The target is the quinol monooxygenase YgiN from Seleniivibrio, or possibly one domain of it. The site lies almost entirely on its beta strands, and a 76-residue minibinder rests two helices against them.

Target sequence: MFIIHVKATLKEGYAEKFLNGLLNVRPDVLKEDGCREYTITILGDQVFCFEIWESDAHLDAHMKQPYMVEFFEKSKDWHEKDIEIKKYEVAQ

Starting binder sequence: SKEERLAESTRRFYEDFAAERRRVEREYRKAVASGAPEGKIRKILAVRAAVDRQIKIGLKLEAEEGADVEEYEREQ

Backbone model:
């Protein structure tokens, strides 16, 4: 079991666009095998994603989903700095 | 060992999320003190709720290994 915390810091004017992009894919992400949590919040120019995945393999499959790849490509130039991702392995 | 790695990862999770909870609480107090718009205050509270939810889920996962999620919830 893995807990994932994502912090994206967006360029001025892009935080809402990034939030809406994640909200648009969220219904599909929640249907993915091994997804137990996918919660997105926003504050100022920062968007936070709180995720729980059953395994590394499930998280890897998520990162390869066409809608995730497409969104990451679309949004690649919106970031003010590199996206911060923290990953915590926890008991099953 | 696997047990040592899981214990270290679990400690890091709680330490980092406790720090995030304190940071969000500071942002809340600052926003209230400065008379920030209600929309900004709601967004801070949403971050706080998400942090608290993920801590609570983490405690449930630990309790599936040993018995005390219900006790923690009553004490909050």
């Amino acid at each position: 079991m893995f807990i994932i915390h994502v912090k994206a810091t967006l360029k001025e004017g892009y935080a809402e666009k990034f939030l809406n992009g994640l909200l648009n894919v969220r219904p599909d992400v929640l249907k993915e095998d091994g997804c137990r949590e996918y919660t997105i919040t926003i504050l100022g120019d920062q968007v936070f994603c709180f995720e729980i995945w059953e395994s590394d393999a499930h998280l890897d499959a998520h990162m390869k989903q066409p809608y995730m790849v497409e969104f990451f490509e679309k949004s690649k130039d919106w970031h003010e700095k590199d996206i911060e991702i923290k990953k915590y392995e926890v008991a099953q | 060992s696997k047990e040592e790695r899981l214990a270290e990862s679990t400690r890091r999770f709680y330490e980092d999320f406790a720090a995030e909870r304190r940071r969000v609480e500071r942002e809340y107090r600052k926003a209230v003190a400065s008379g920030a718009p209600e929309g900004k205050i709601r967004k801070i509270l949403a971050v706080r709720a998400a942090v608290d939810r993920q801590i609570k889920i983490g405690l449930k996962l630990e309790a599936e290994e040993g018995a005390d999620v219900e006790e923690y919830e009553r004490e909050q």

All the structures and binding effects described here are computed predictions, not measurements. Each step makes one edit to the binder and compares the result with the reference, meaning the best design so far.

## Step 1: Glutamate in place of Arg12

Arg12, on the binder's first helix, hydrogen-bonds to the backbone of target Lys87 and lies against target Tyr88. With glutamate here, predicted affinity is about the same, and the starting design remains the reference. Glu12 keeps the Tyr88 contact and exchanges the hydrogen bond for a salt bridge to target Lys86, so one polar interaction may compensate for the other.

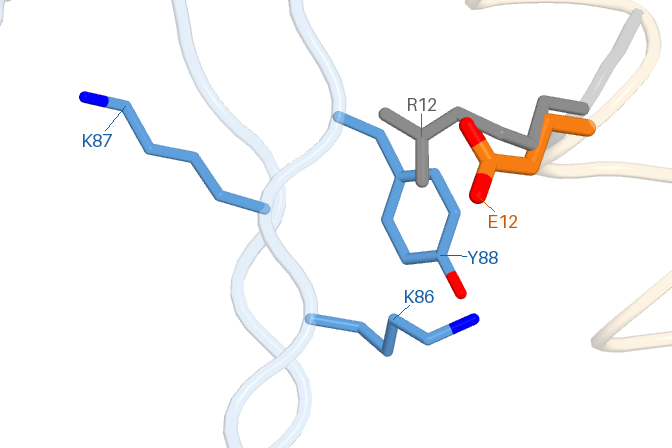
Glutamate (orange) in place of binder Arg12 (gray), with target Lys86, Lys87 and Tyr88 in blue. These views use one predicted model apiece and draw its polar contacts as dashes; the description keeps to bonds found in a majority of the models.

## Step 2: Methionine in place of Ser9

A turn earlier, binder Ser9 sits against target Glu89 and hydrogen-bonds to its backbone. Methionine makes the design far less likely to bind, by the model, so serine stays. The variant cannot be placed reliably on the target, which leaves its contacts unknown. Methionine lacks the hydroxyl and is probably too long for such a close approach.

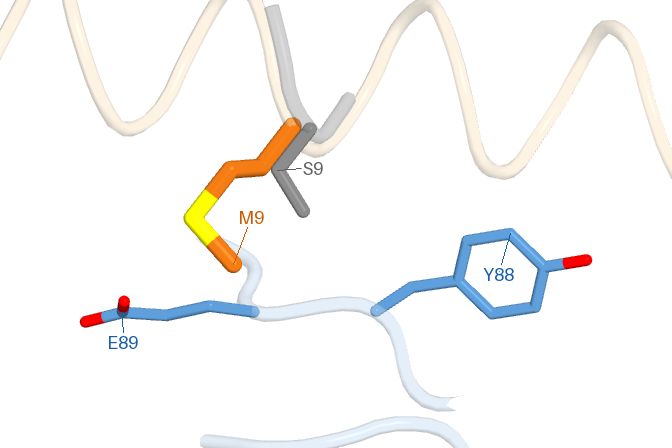
Methionine in place of Ser9, laid onto the earlier design's pose beside target Tyr88 and Glu89.

## Step 3: Leucine in place of Glu20

Glu20, farther along the first helix, only grazes target Phe48. Predicted binding is stronger with leucine, and this variant becomes the reference. Leu20 packs against target Phe48 and Phe50, whose rings likely suit a hydrocarbon neighbor better than a charged one. Elsewhere, binder Asp16 gains a salt bridge to target Lys86, and binder Arg23 a hydrogen bond to target Gln46.

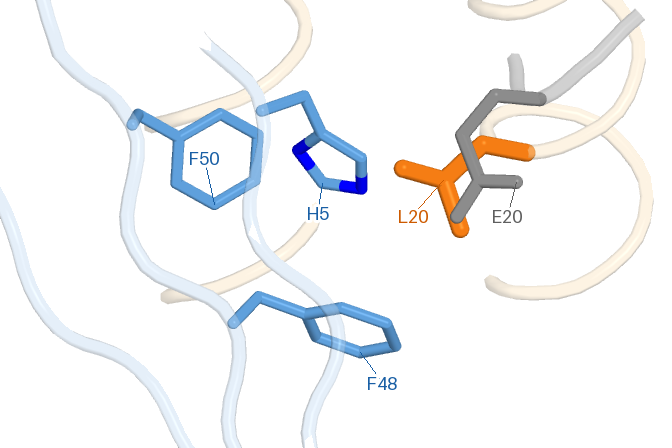
Leucine in place of Glu20, with target His5, Phe48 and Phe50.

## Step 4: Tyrosine in place of Phe13

The ring of Phe13, in the first helix, rests on target Ile3 and Tyr88. Tyrosine adds just a hydroxyl, yet predicted affinity is much lower and the edit is dropped. Tyr13 keeps both partners and reaches target His5, but nearby packing shifts: binder Phe17 loses target Tyr88, and binder Val47 loses target Phe48. The hydroxyl may crowd a snug patch where a polar group is costly to bury.

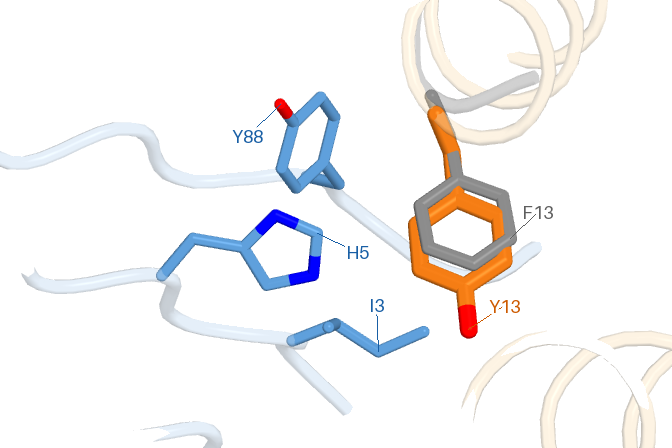
Tyrosine in place of Phe13, with target Ile3, His5 and Tyr88.

## Step 5: Aspartate in place of Arg5

Near the start of the first helix, Arg5 forms a salt bridge with target Glu89. Reversing its charge with aspartate leaves predicted binding essentially unchanged, and the reference stands. Asp5 makes no lasting contact with the target, which suggests that the bridge contributes little.

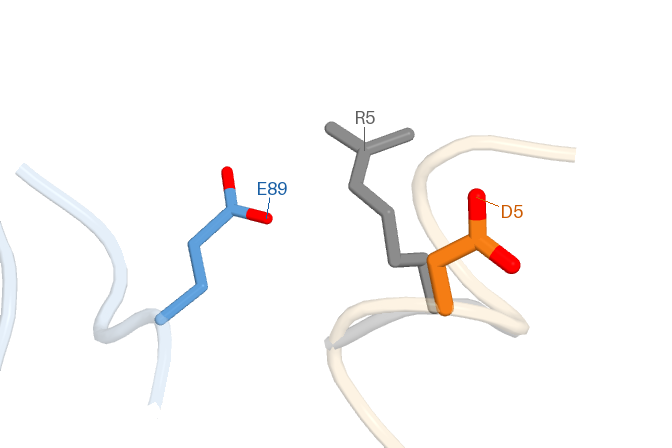
Aspartate in place of Arg5, with target Glu89.

## Step 6: Proline in place of Gln54

Gln54 lies within the binder's second helix, against target Phe50. Proline is computed to be highly unfavorable and is not kept. Pro54 still touches Phe50, but binder Phe17 loses target Tyr88 and binder Lys43 loses target Ile42. Proline has no backbone amide hydrogen to donate, so a distorted helix is the likely cause.

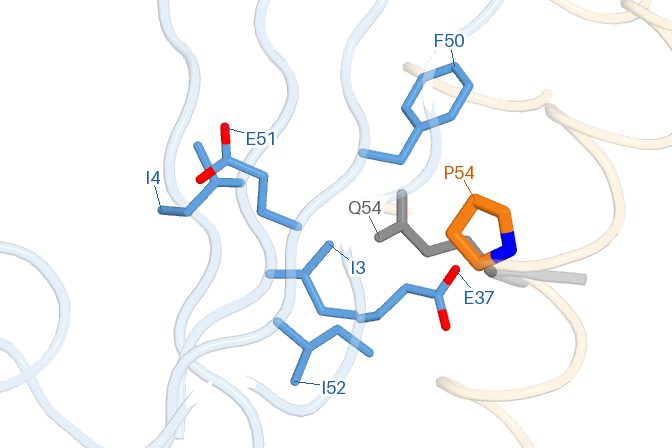
Proline in place of Gln54, with target residues including Ile3, Glu37, Phe50 and Ile52.

## Step 7: Alanine in place of Val47

Val47, also on the second helix, contacts target Thr41 and Phe48. The alanine variant is superior by the score and takes over as the reference. Ala47 only brushes target Thr41, Ile42 and Leu43, while target Phe50 gains binder Ile57 as a neighbor and loses binder Leu20 and Ala50. A smaller side chain may let the helix settle differently, though the contacts do not clearly explain the gain.

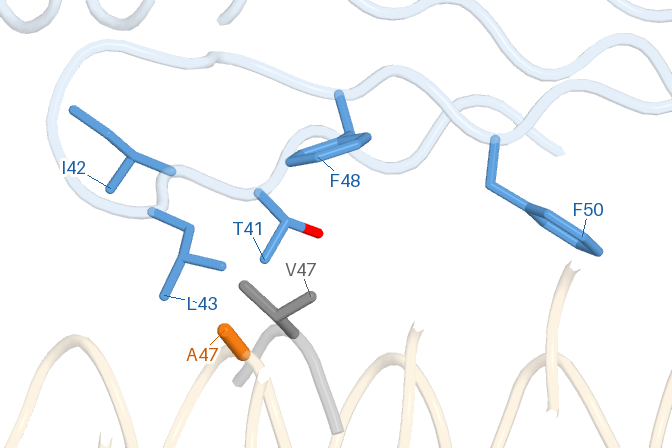
Alanine in place of Val47, with target Thr41, Ile42, Leu43, Phe48 and Phe50.

## Step 8: Tyrosine in place of Phe17

Back on the first helix, Phe17 nestles among target His5, Phe50 and Tyr88. With tyrosine, predicted binding is weaker, so phenylalanine remains. Tyr17 hydrogen-bonds to His5 and still meets Phe50, but loses Tyr88. The new bond apparently does not repay the lost packing and the cost of taking a hydroxyl out of water.

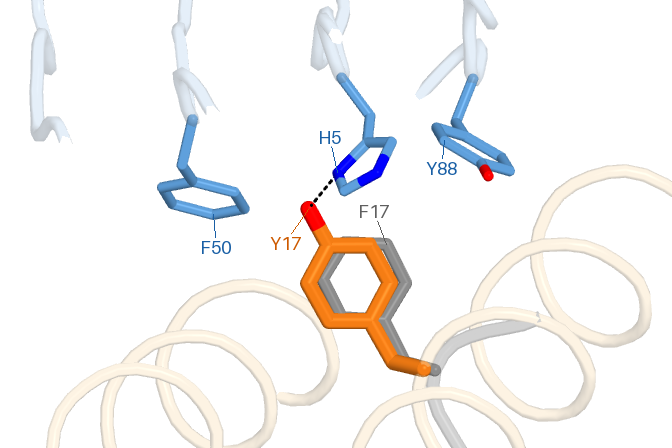
Tyrosine in place of Phe17, with target His5, Phe50 and Tyr88.

## Step 9: Tyrosine in place of Glu62

Late in the second helix, Glu62 leans on target Val90. Predicted affinity is higher with tyrosine, which joins Leu20 and Ala47 in the reference. Tyr62 packs against target Glu89 and Val90 and hydrogen-bonds to the Glu89 backbone. Binder Leu61 also picks up target Met1 and Ile52, while binder Arg5 loses its salt bridge. An uncharged, largely nonpolar side chain plausibly fits better beside a valine and an acidic residue.

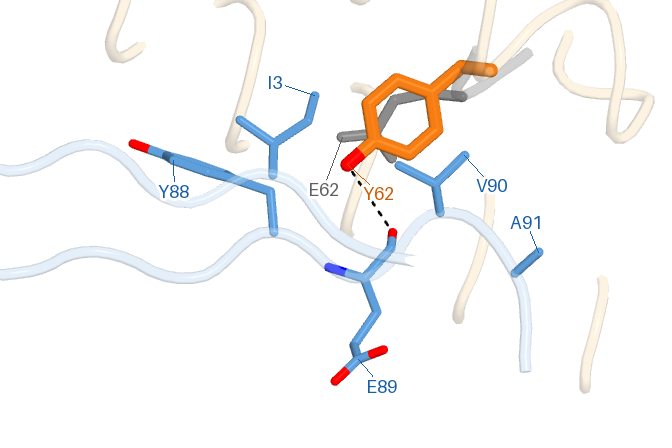
Tyrosine in place of Glu62, with target Ile3, Tyr88, Glu89, Val90 and Ala91.

## Step 10: Glutamate in place of Arg12

The first edit returns in the current reference, where Arg12 still touches target Tyr88 and the backbone of target Lys87. Predicted affinity again holds level, and arginine stays. Glu12 makes the same exchange as before, bridging to target Lys86 while keeping Tyr88. Either charge seems able to find a partner here.

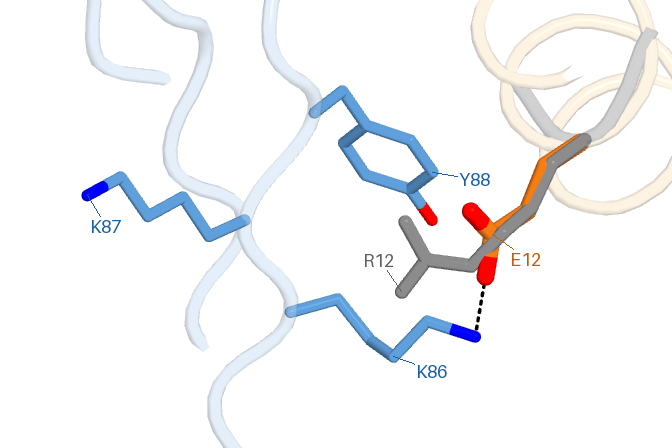
Glutamate in place of Arg12, with target Lys86, Lys87 and Tyr88.

## Step 11: Leucine in place of Tyr62

Binder Tyr62 contacts target Val90 and Glu89, hydrogen-bonding to the latter's backbone. The leucine variant is about as likely to bind, by the model, and tyrosine is retained. Of those partners, Leu62 keeps only Val90. The benefit in step 9 therefore probably owes more to replacing a charge with nonpolar packing than to the hydrogen bond.

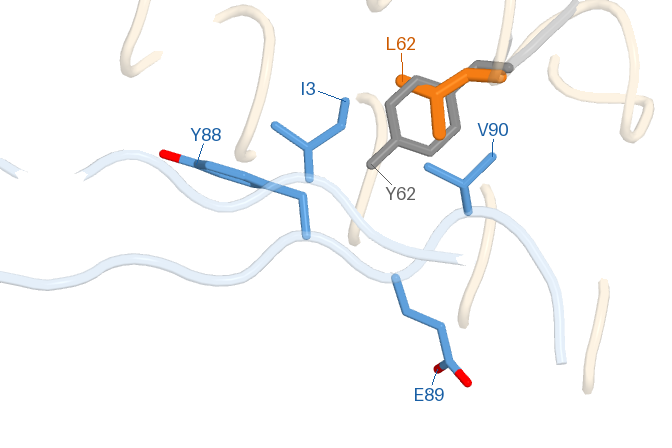
Leucine in place of Tyr62, with target Ile3, Tyr88, Glu89 and Val90.

## Step 12: Phenylalanine in place of Glu65

Glu65, a turn farther along the second helix, touches target Val90 and Ala91. Phenylalanine is computed to be roughly neutral and is not adopted. Its ring keeps both contacts and adds target Met1. Extra packing may count for little at this edge of the site.

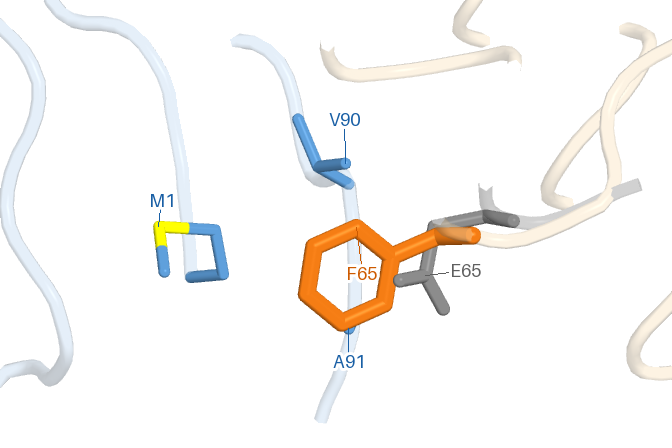
Phenylalanine in place of Glu65, with target Met1, Val90 and Ala91.

## Step 13: Histidine in place of Lys43

At the other end of that helix, Lys43 now forms a salt bridge with target Glu16. Histidine makes little difference to predicted binding, so the reference keeps lysine. His43 gives up the bridge and rests on target Ile42. Either the bridge is worth little or the new contact offsets its loss.

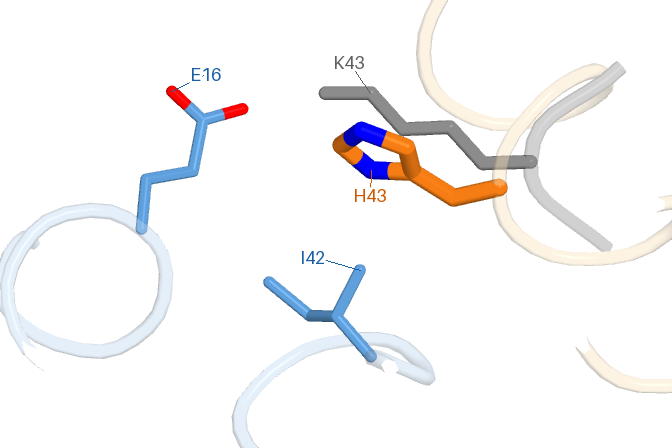
Histidine in place of Lys43, with target Glu16 and Ile42.

## Step 14: Isoleucine in place of Arg12

This edit puts a nonpolar side chain where binder Arg12 meets target Tyr88 and the backbone of target Lys87. The two designs are comparable by the score, and the reference is unchanged. Ile12 loses the hydrogen bond but still lies against Tyr88. All three residues tried here share that packing, so a polar interaction appears optional.

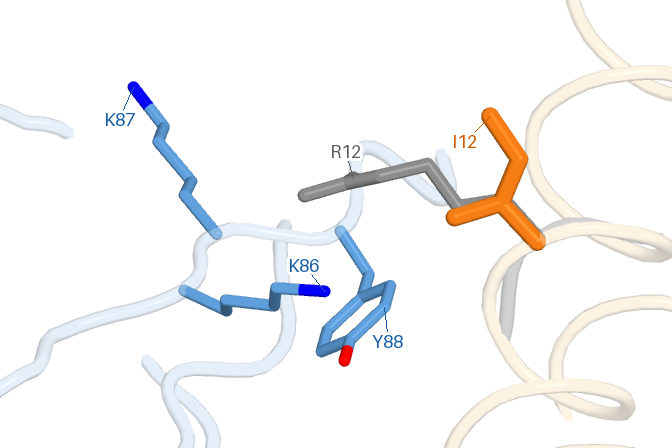
Isoleucine in place of Arg12, with target Lys86, Lys87 and Tyr88.

## Step 15: Histidine in place of Arg23

Arg23, on the first helix, hydrogen-bonds to target Gln46 and sits near another positive charge, target Lys7. Predicted affinity hardly moves with histidine, which is not carried forward. His23 makes only glancing contact with target Leu43 and Gln46. Relief from repulsion may balance the lost hydrogen bond.

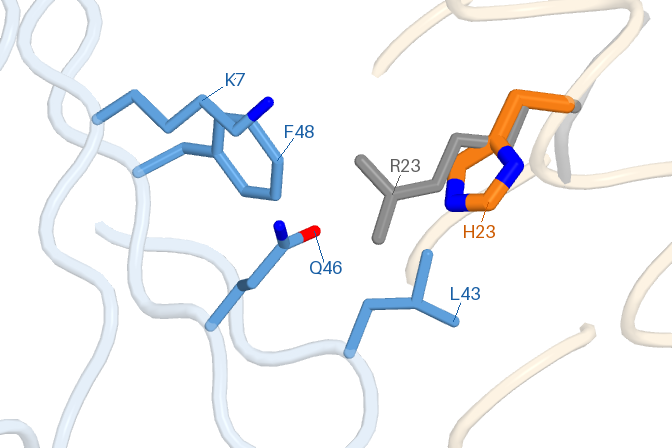
Histidine in place of Arg23, with target Lys7, Leu43, Gln46 and Phe48.

## Step 16: Serine in place of Glu65

Here a small polar residue replaces binder Glu65, the neighbor of target Val90 and Ala91. Predicted binding is much the same, and glutamate stays. Ser65 loses Ala91 but touches Val90 and hydrogen-bonds to its backbone. Together with step 12, this suggests a position tolerant of both size and charge.

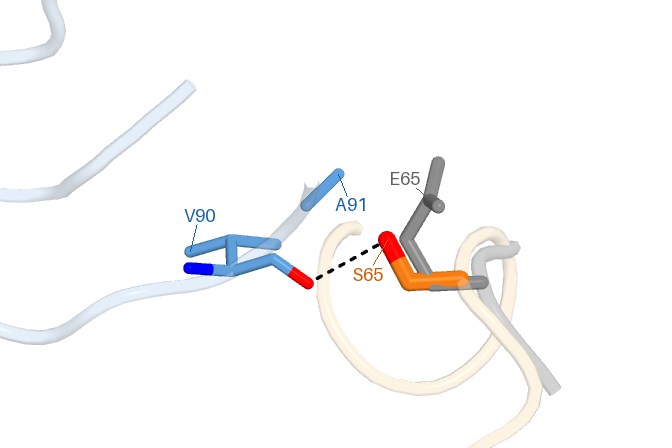
Serine in place of Glu65, with target Val90 and Ala91.

## The final design and what the target wants

The best design is the one from step 9, with leucine in place of Glu20, alanine in place of Val47 and tyrosine in place of Glu62. Its predicted binding is far stronger than the starting design's, and its interface is modelled with confidence.

Final binder sequence: SKEERLAESTRRFYEDFAALRRRVEREYRKAVASGAPEGKIRKILAARAAVDRQIKIGLKLYAEEGADVEEYEREQ

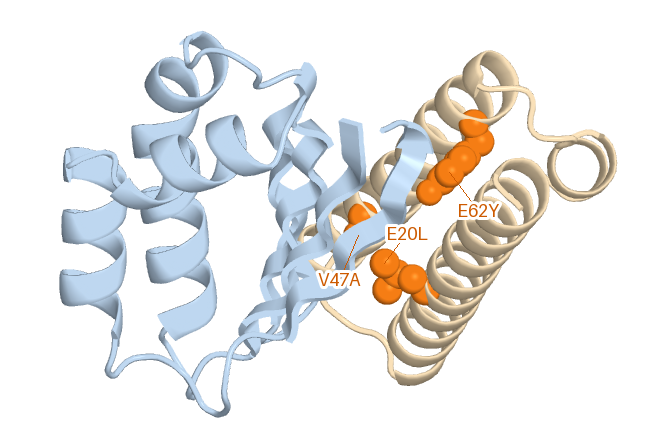
The final complex, with the target pale blue, the binder pale orange and the side chains that differ from the start as orange spheres.

The predictions favor a nonpolar stripe along the binder's first helix: phenylalanines at 13 and 17 against target Ile3, His5, Phe50 and Tyr88, and leucine at 20 against target Phe48. Beside it, the binder's small Ser9 bonds to the backbone of target Glu89. Binder Asp16 engages target Lys86 and Tyr88, although no edit tests it.

On the second helix, they favor alanine over valine at 47, and tyrosine or leucine at 62 against target Val90. Binder Ile57 and Leu61, also untested, extend the nonpolar surface. Binder positions 5, 12, 23, 43 and 65 tolerate the substitutions tried.

The choices to avoid in the binder, by these predictions, are glutamate at 20 or 62, tyrosine at 13 or 17, a long side chain such as methionine at 9, and proline within the helix at 54.